# Reading mutations in a nanobody against a DinB-like protein

The target is a DinB-like domain-containing protein from the Bacteroidota/Chlorobiota group, and the binder is a 121-residue nanobody.

Target sequence: MTARPRPEEYAPFYAGYIDAVPDVDLFETLETQPVELDQLLAEADPDYAYEPGKWAVLQVIQHMADTERVFAFRALWWARGETSPLAGFDQDDWMPHAPEQSLGEAFTEFLAIRASTLALFQPLAPEAWGRGGEASGHHMTVRAAAWVLAGHVEHHTRILRERYGLG

Starting design: QVQLQESGGGLVQAGGSLRLSCAASGTTGSILVRGWYRQAPGKEREFVAAILRSGRTLYADSVKGRFTISRDNAKNTVYLQMNSLKPEDTAVYYCAVSEELTLDNERSIYWGQGTQVTVSS

The predicted pose of the binder on its target:
């Protein structure tokens, strides 16, 4: 079981995502999230946005997939001992370049990414979780990256329920 | 959009106390983190304290044990109680809130106008 990262393992602006992760084993959360998201999306309108200027449901799913790829790559980089600084990203700059997909296709992509994330994390040696480096000008550990990607899904799942009315 | 109104700054002698307040209004439903940053002359803005959606708190090492962050959810207000103030605490203090939209940049961070805290020796 991987313990919740300490505050010095991440920049304060990630704290909200990490806070969203339940106090259960991280791997239990990672395995449960796709099932909950599938149920949430069963009757969703992919084009719905709760107000002008907000992403549609499809765009939220695409963003979740993109974000997981970024944070899983950062975790890999640092787990393998790389310390060269990594670039940040801007989801608003990325979204205009998102492919045309059905909601089912976007969710299938998310599932594939999560399977890859689990495969990356499951065999990590205990000491690898504490390795880290710089991304977007801020220090982060492998542990913190894992909790951020999990918490990002927790946060967006909550928003989909509360603001988009799913579930 | 979120609008922030800060209050409580001022001049105080070393060893004294001040309490800062920051009331949030507008579209506040997706706020993840409420907090305080500060910027001394000639220095970069630095993190001071935050309170999370769960109620968990974070503090910079330089203020632990002296500052306390708290909130009143009914008023959408966050407070920073600053005790045992030192001349090095002199800075403009900024209320900050973050929303969920951005992971690697501060575009989803809303900043107050800042309130001056001056600690005389």
């Amino acid at each position: 079981m991987t313990a919740r990262p300490r505050p010095e393992e991440y920049a304060p602006f990630y704290a909200g995502y990490i806070d969203a992760v339940p106090d259960v084993d991280l791997f239990e959360t990672l395995e449960t999230q796709p099932v909950e998201l599938d149920q949430l999306l069963a009757e969703a309108d992919p084009d719905y946005a709760y107000e002008p200027g907000k992403w549609a449901v499809l765009q939220v799913i695409q963003h979740m997939a993109d974000t997981e790829r970024v944070f899983a790559f950062r975790a890999l980089w640092w787990a393998r001992g790389e310390t060269s600084p990594l670039a940040g990203f801007d989801q608003d700059d990325w979204m205009p370049h998102a492919p045309e997909q059905s909601l089912g296709e976007a969710f299938t992509e998310f599932l594939a990414i999560r399977a890859s994330t689990l495969a990356l994390f499951q065999p990590l040696a205990p000491e690898a979780w504490g390795r880290g480096g710089e991304a977007s000008g801020h220090h982060m550990t492998v542990r913190a990256a894992a909790w951020v990607l999990a918490g990002h899904v927790e946060h967006h799942t909550r928003i989909l329920r509360e603001r988009y009315g799913l579930g | 959009q979120v609008q922030l109104q800060e209050s409580g700054g001022g001049l105080v002698q070393a060893g004294g106390s001040l309490r800062l307040s920051c009331a949030a209004s507008g579209t506040t439903g997706s706020i993840l983190v409420r907090g305080w940053y500060r910027q001394a002359p000639g220095k970069e803005r630095e993190f001071v304290a935050a309170i999370l959606r769960s109620g968990r708190t974070l503090y910079a090492d330089s203020v632990k044990g002296r500052f306390t962050i708290s909130r009143d959810n009914a008023k959408n207000t966050v407070y920073l109680q600053m005790n045992s103030l030192k001349p090095e605490d002199t800075a403009v203090y900024y209320c900050a809130v973050s929303e969920e939209l951005t992971l690697d940049n501060e575009r989803s961070i809303y900043w107050g106008q800042g309130t001056q805290v001056t600690v005389s020796s």

Numbering runs sequentially along each chain rather than following an antibody scheme. All structures and binding outcomes here are computed, not measured.

The starting design uses all three CDR loops. CDR1 rests on target Y17 and H155, while CDR2 gathers around target D19. CDR3 sets L103 into a largely aromatic pocket, with nearby D104 and R107 forming salt bridges. Framework residue F47 leans on target P12.

Each design is made from, and compared with, the best so far, called the working design.

## 1. L101D

Problem: In CDR3, L101 hydrogen-bonds to target Q91 through its backbone. Is L101D a good or bad idea for predicted binding?

Solution: A good idea: predicted affinity rises. D101 keeps that bond and adds a backbone bond to target Y17, while binder E106 gains contact with target F13. The loop probably seats better. L101D joins the working design.

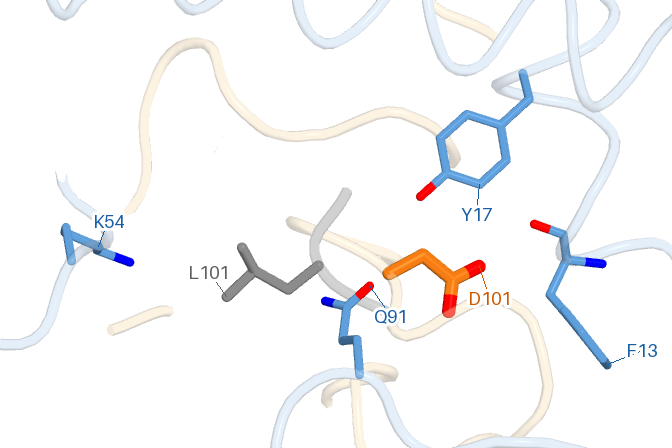
L101D near target Y17 and Q91, with the old side chain gray, the new one orange and target residues blue. Each close-up shows one of several predicted models, with close polar atoms joined by dashes; a bond that most other predictions lack is treated as absent in the text.

## 2. S54A

Problem: S54 in CDR2 hydrogen-bonds to target D19 through both backbone and side chain. Is the predicted effect of S54A enhancing, neutral or detrimental?

Solution: Detrimental, so it is dropped. A54 only grazes D19, and CDR1 loses contacts too. The hydroxyl that alanine lacks probably helps hold CDR2 against the carboxylate.

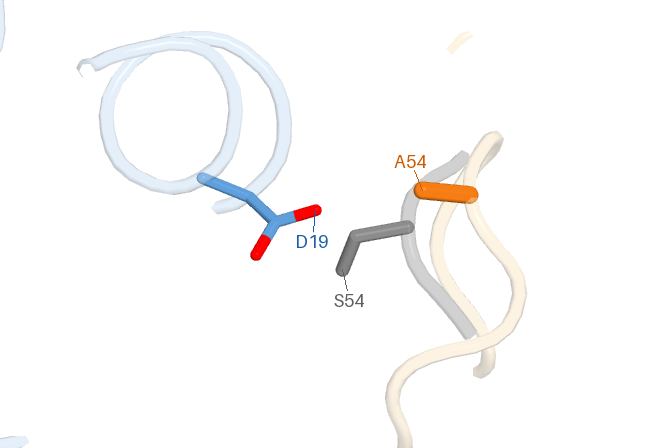
S54A beside target D19.

## 3. L52Y, R53Q, E100Y

Problem: In CDR2, L52 lies against target A15 and D19, and R53 against the like-charged target R158. E100 in CDR3 brushes target Y17, Y50 and H155. Is predicted binding weaker or stronger with L52Y, R53Q and E100Y?

Solution: Much weaker, and the set is discarded. No reliable binding arrangement emerges. The bulky tyrosines may crowd the interface, but no single mutation can be blamed.

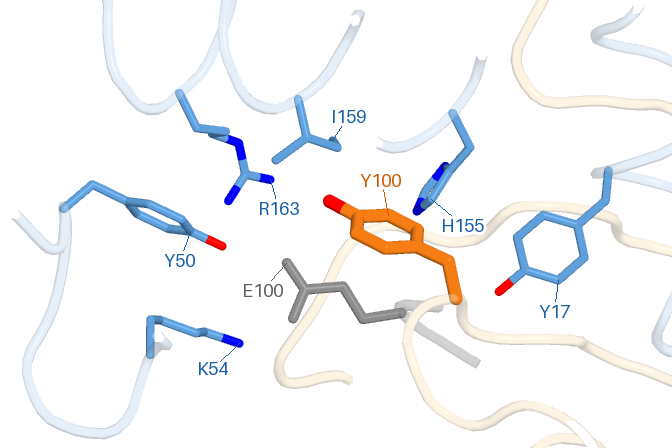
E100Y with target Y17, Y50 and H155.

## 4. S98W, L103R, N105Y

Problem: In CDR3, S98 grazes target F13, and N105 grazes target F89 and D90. L103 fills the pocket of target Y14, Y17, T67, F71, F89 and H152. Are S98W, L103R and N105Y a good idea?

Solution: A bad idea: predicted binding drops, and none is kept. The nanobody shifts, with W98 and Y105 both on F13 and R103 finding no stable partner. A charge plausibly suits this pocket poorly, though it is not tested alone.

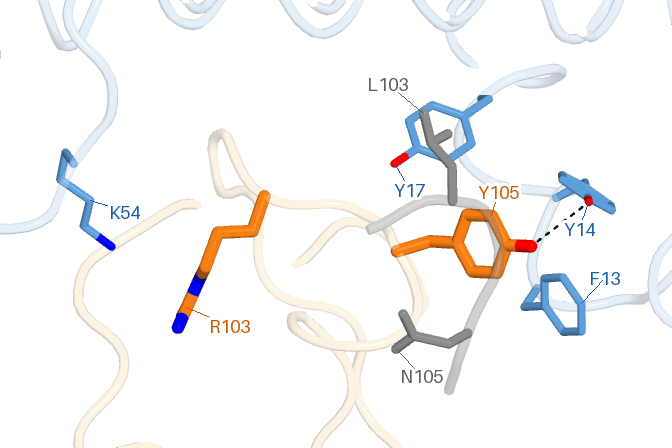
L103R and N105Y near target F13, Y14 and Y17, with the old binder laid onto the new pose.

## 5. G29S

Problem: The backbone of G29 in CDR1 hydrogen-bonds to target R158. How would you classify the predicted effect of G29S?

Solution: Enhancing, and G29S is carried forward. S29 itself only skims target R163, but binder E100 and R107 gain salt bridges to target R163 and D92, and binder I109 meets target F13. The benefit may therefore be indirect.

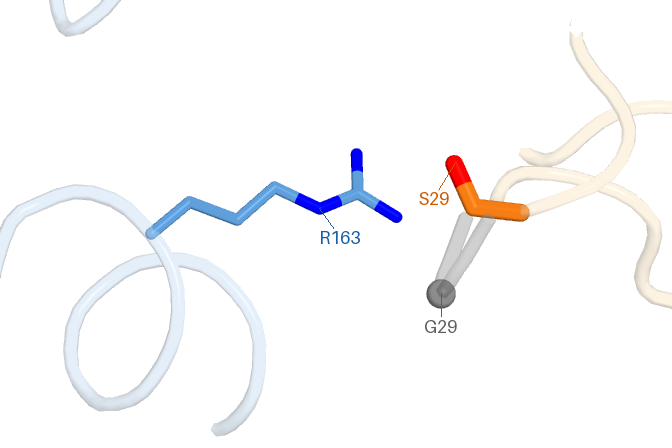
G29S beside target R163.

## 6. L32G

Problem: L32 in CDR1 rests on target G16, Y17 and H155. Weaker or stronger with L32G?

Solution: Far weaker in the prediction, so L32 stays. The complex has no dependable pose. Glycine removes the side chain and adds flexibility, either of which could unsettle CDR1.

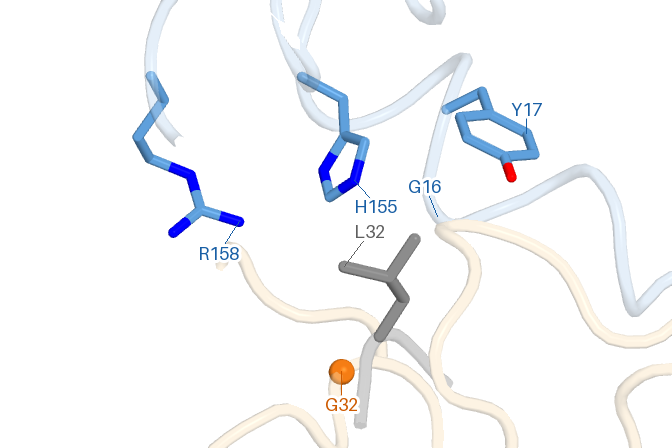
L32G near target G16, Y17 and H155, with the variant laid onto the earlier pose.

## 7. L32N

Problem: Take the same leucine, still on target G16, Y17 and H155. Is L32N a good or bad idea?

Solution: A bad idea here: predicted binding falls sharply, and the design is set aside. N32 hardly reaches G16, and binder V33, R56 and E106 lose packing. In this setting, the polar amide seems unable to replace leucine's nonpolar contact.

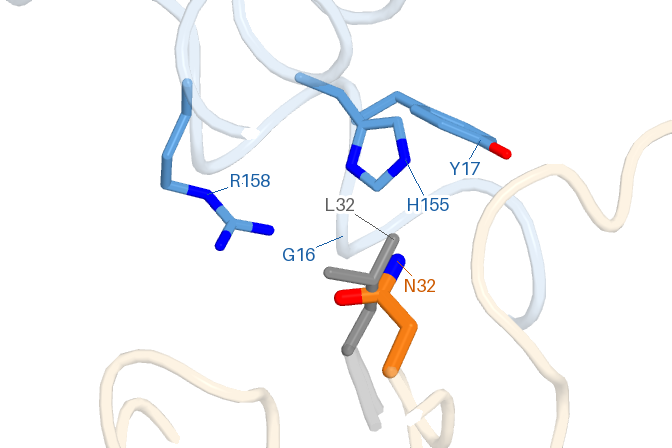
L32N with target G16, Y17 and H155.

## 8. E106F

Problem: E106 in CDR3 touches target F13 and hydrogen-bonds to target H138. Is E106F predicted to be enhancing, neutral or detrimental?

Solution: Detrimental, so E106 remains. F106 lies against both residues but cannot form the hydrogen bond. Aromatic contact apparently does not repay that loss.

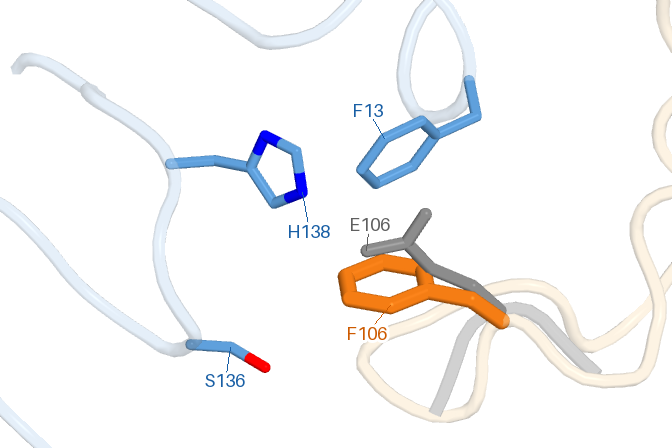
E106F near target F13 and H138.

## 9. R56K

Problem: R56 in CDR2 forms salt bridges with target D19 and D23 while lying against the like-charged target R4. Is modelled binding weaker or stronger with R56K?

Solution: Much weaker, and arginine stays. K56 bridges only to D19, and binder S54 loses its backbone bond there. Arginine's broad guanidinium group probably spans the two aspartates in a way lysine cannot.

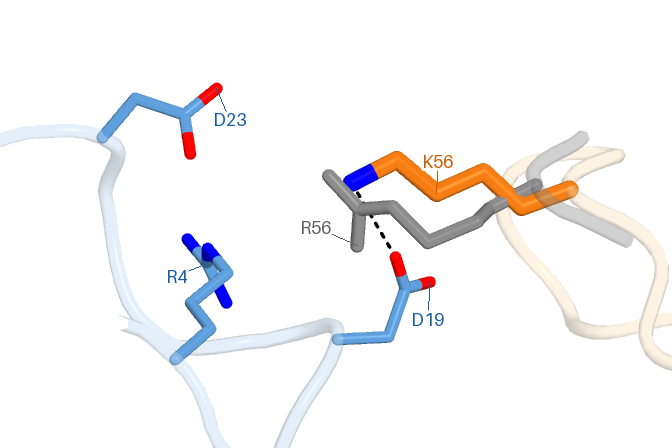
R56K with target R4, D19 and D23.

## 10. S30G, R56Y, I109M

Problem: S30 in CDR1 skims target R163, R56 bridges target D19 and D23, and I109 in CDR3 rests on target F13. Good idea or bad: S30G, R56Y and I109M?

Solution: Bad: predicted affinity falls steeply, and all are dropped. G30 makes only glancing contacts, M109 stays on F13, and Y56 scarcely meets D19. The lost salt bridges are the likeliest cause, given the lysine result, though the other mutations may contribute.

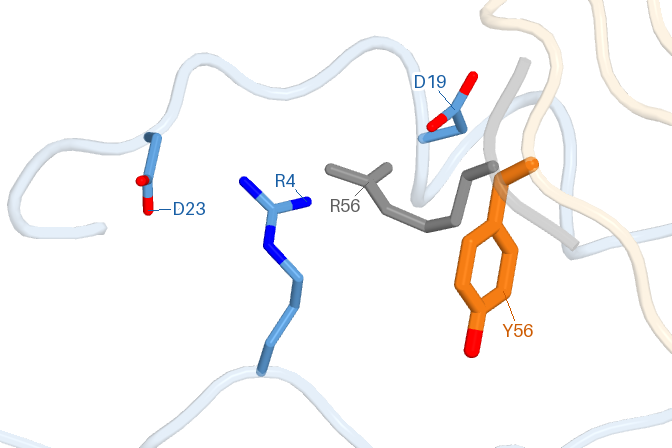
R56Y with target R4, D19 and D23.

## 11. L32N, S98I, E100G

Problem: L32 rests on target G16, Y17 and H155, and S98 grazes target F13. E100 touches target H155, bridges to target R163 and bonds to Y17 through its backbone. Classify the predicted effect of L32N, S98I and E100G together.

Solution: Enhancing, and all three enter the working design. N32 sits on G16, I98 packs against F13, and the G100 backbone bonds to Y17 and H155. Binder S29 now hydrogen-bonds to target R158 and R163.

Since L32N alone is predicted to be very harmful, its effect appears to depend on its companions. Glycine may let CDR3 settle closer while isoleucine adds nonpolar contact, but their contributions cannot be separated.

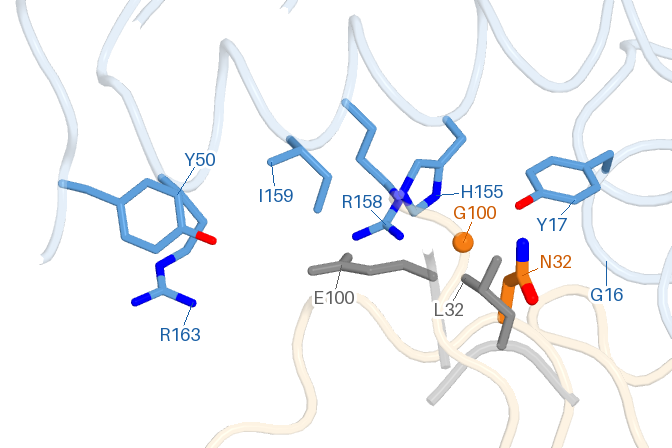
E100G and L32N near target G16, Y17, H155 and R163.

## 12. S54G

Problem: S54 still holds target D19 by backbone and side-chain hydrogen bonds. Weaker or stronger with S54G?

Solution: Predicted binding is far weaker, with no convincing pose, so serine stays. Like alanine, glycine lacks the hydroxyl, and its flexibility may loosen CDR2 further.

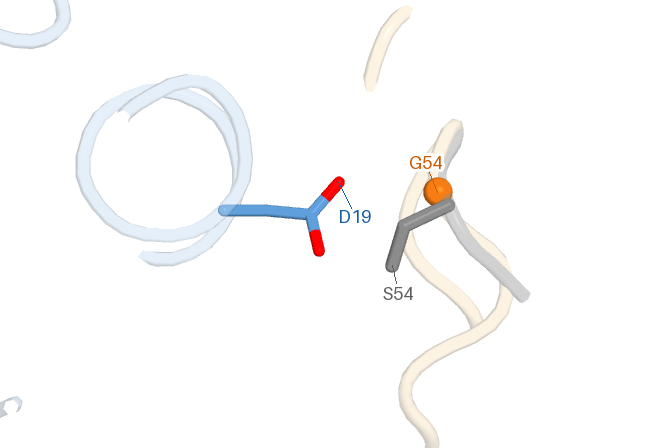
S54G beside target D19, with the variant laid onto the earlier pose.

## 13. R56K

Problem: R56, still next to target R4, now bonds to the backbone of target D19 as well as bridging D19 and D23. Is R56K a good idea in this working design?

Solution: No: predicted binding drops, and it is not adopted. K56 loses the salt bridges and the backbone bond yet remains near the positive R4. Charge alone again seems insufficient.

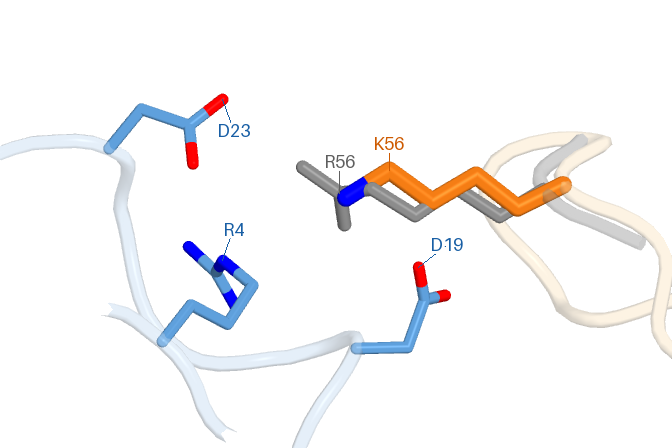
R56K among target R4, D19 and D23.

## 14. L52D

Problem: L52 lies against target A15 and D19. Is the computed effect of L52D enhancing, neutral or detrimental?

Solution: Strongly detrimental, so L52 is retained. No trustworthy pose is found. Aspartate probably both sacrifices nonpolar contact with A15 and repels D19.

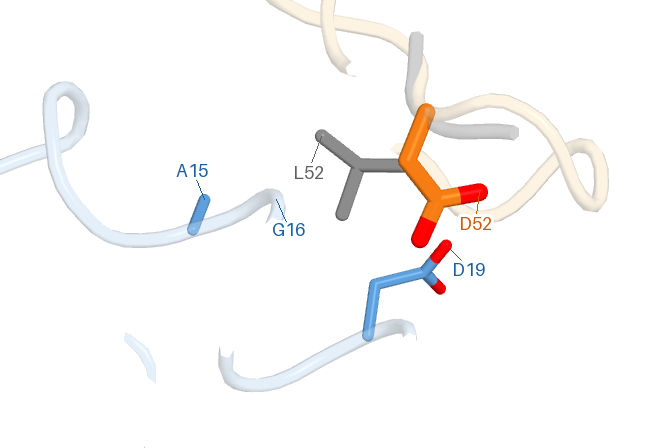
L52D near target A15 and D19, with the variant laid onto the earlier pose.

## 15. L103F

Problem: L103 nestles among target Y14, Y17, T67, F71 and H152, its backbone bonded to target Q91. Is predicted binding weaker or stronger with L103F?

Solution: Weaker, so leucine stays. F103 keeps those contacts and also reaches target F89 and V148, but binder D101 loses its backbone bonds to target H63, H155 and H156. The larger ring may nudge the neighboring backbone out of position.

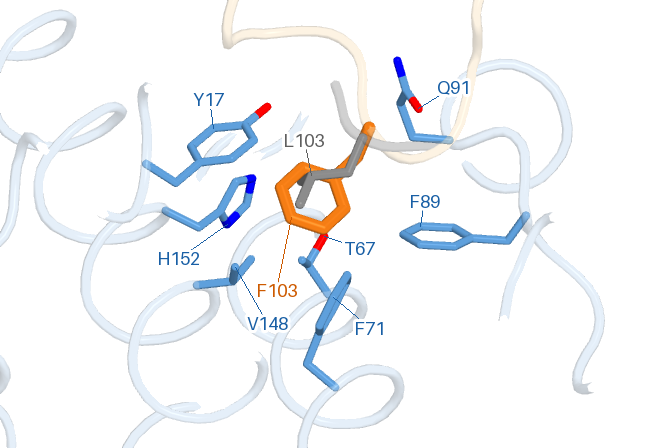
L103F among target Y17, F71, F89, V148 and H152.

## 16. I98S, G100D, D104E

Problem: I98 rests on target F13, and the G100 backbone bonds to target Y17 and H155. D104 pairs with target R74 and hydrogen-bonds to target Y14. Are I98S, G100D and D104E a good or bad idea?

Solution: A bad idea: predicted binding drops greatly, and the set is discarded. S98 leaves F13, D100 engages H155 but loses Y17, and E104 keeps both partners. CDR1 and CDR2 also lose hydrogen bonds. Changing positions 98 and 100 may undo the fit that accommodates N32, but no mutation is isolated.

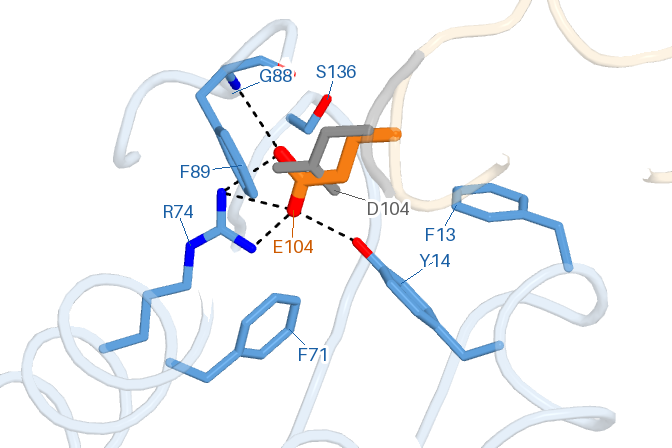
D104E with target Y14, R74, F89 and S136.

## The final design

The best overall is design 11, carrying G29S, L32N, S98I, E100G and L101D. Its interface is modelled with confidence, and its predicted binding is far better than the starting design's.

Final sequence: QVQLQESGGGLVQAGGSLRLSCAASGTTSSINVRGWYRQAPGKEREFVAAILRSGRTLYADSVKGRFTISRDNAKNTVYLQMNSLKPEDTAVYYCAVIEGDTLDNERSIYWGQGTQVTVSS

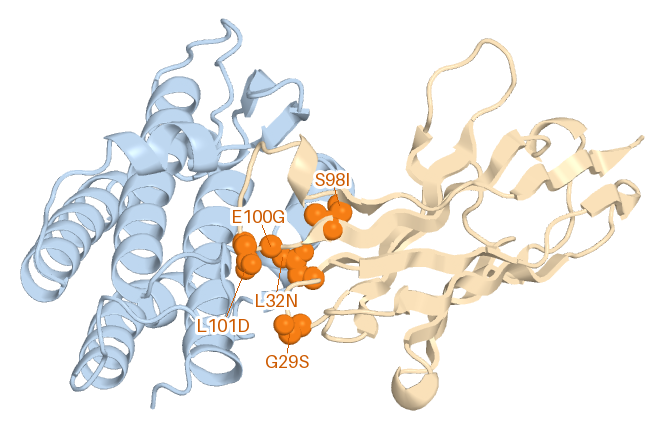
The final complex, with the target pale blue, the binder pale orange and side chains that differ from the start as orange spheres.

## What this target wants

At target D19 and D23, the predictions favor a CDR2 with nonpolar leucine at 52, serine's hydroxyl at 54 and arginine at 56. They disfavor an acid at 52, alanine or glycine at 54, and even lysine at 56.

In CDR3, they favor leucine at 103 for the aromatic pocket, over a larger ring and probably over a charge. D101 and G100 lay their backbone against the target's histidines, and I98 and I109 cover target F13. Throughout the improved designs, D104 and R107 are retained, ending paired with target R74 and with D90 and D92, respectively. Glutamate is preferred to phenylalanine at 106.

In CDR1, the predictions favor serine at 29, near target R158 and R163. Position 32 depends on context: glycine or asparagine as a lone change is best avoided, and asparagine is favored only in the company of I98 and G100.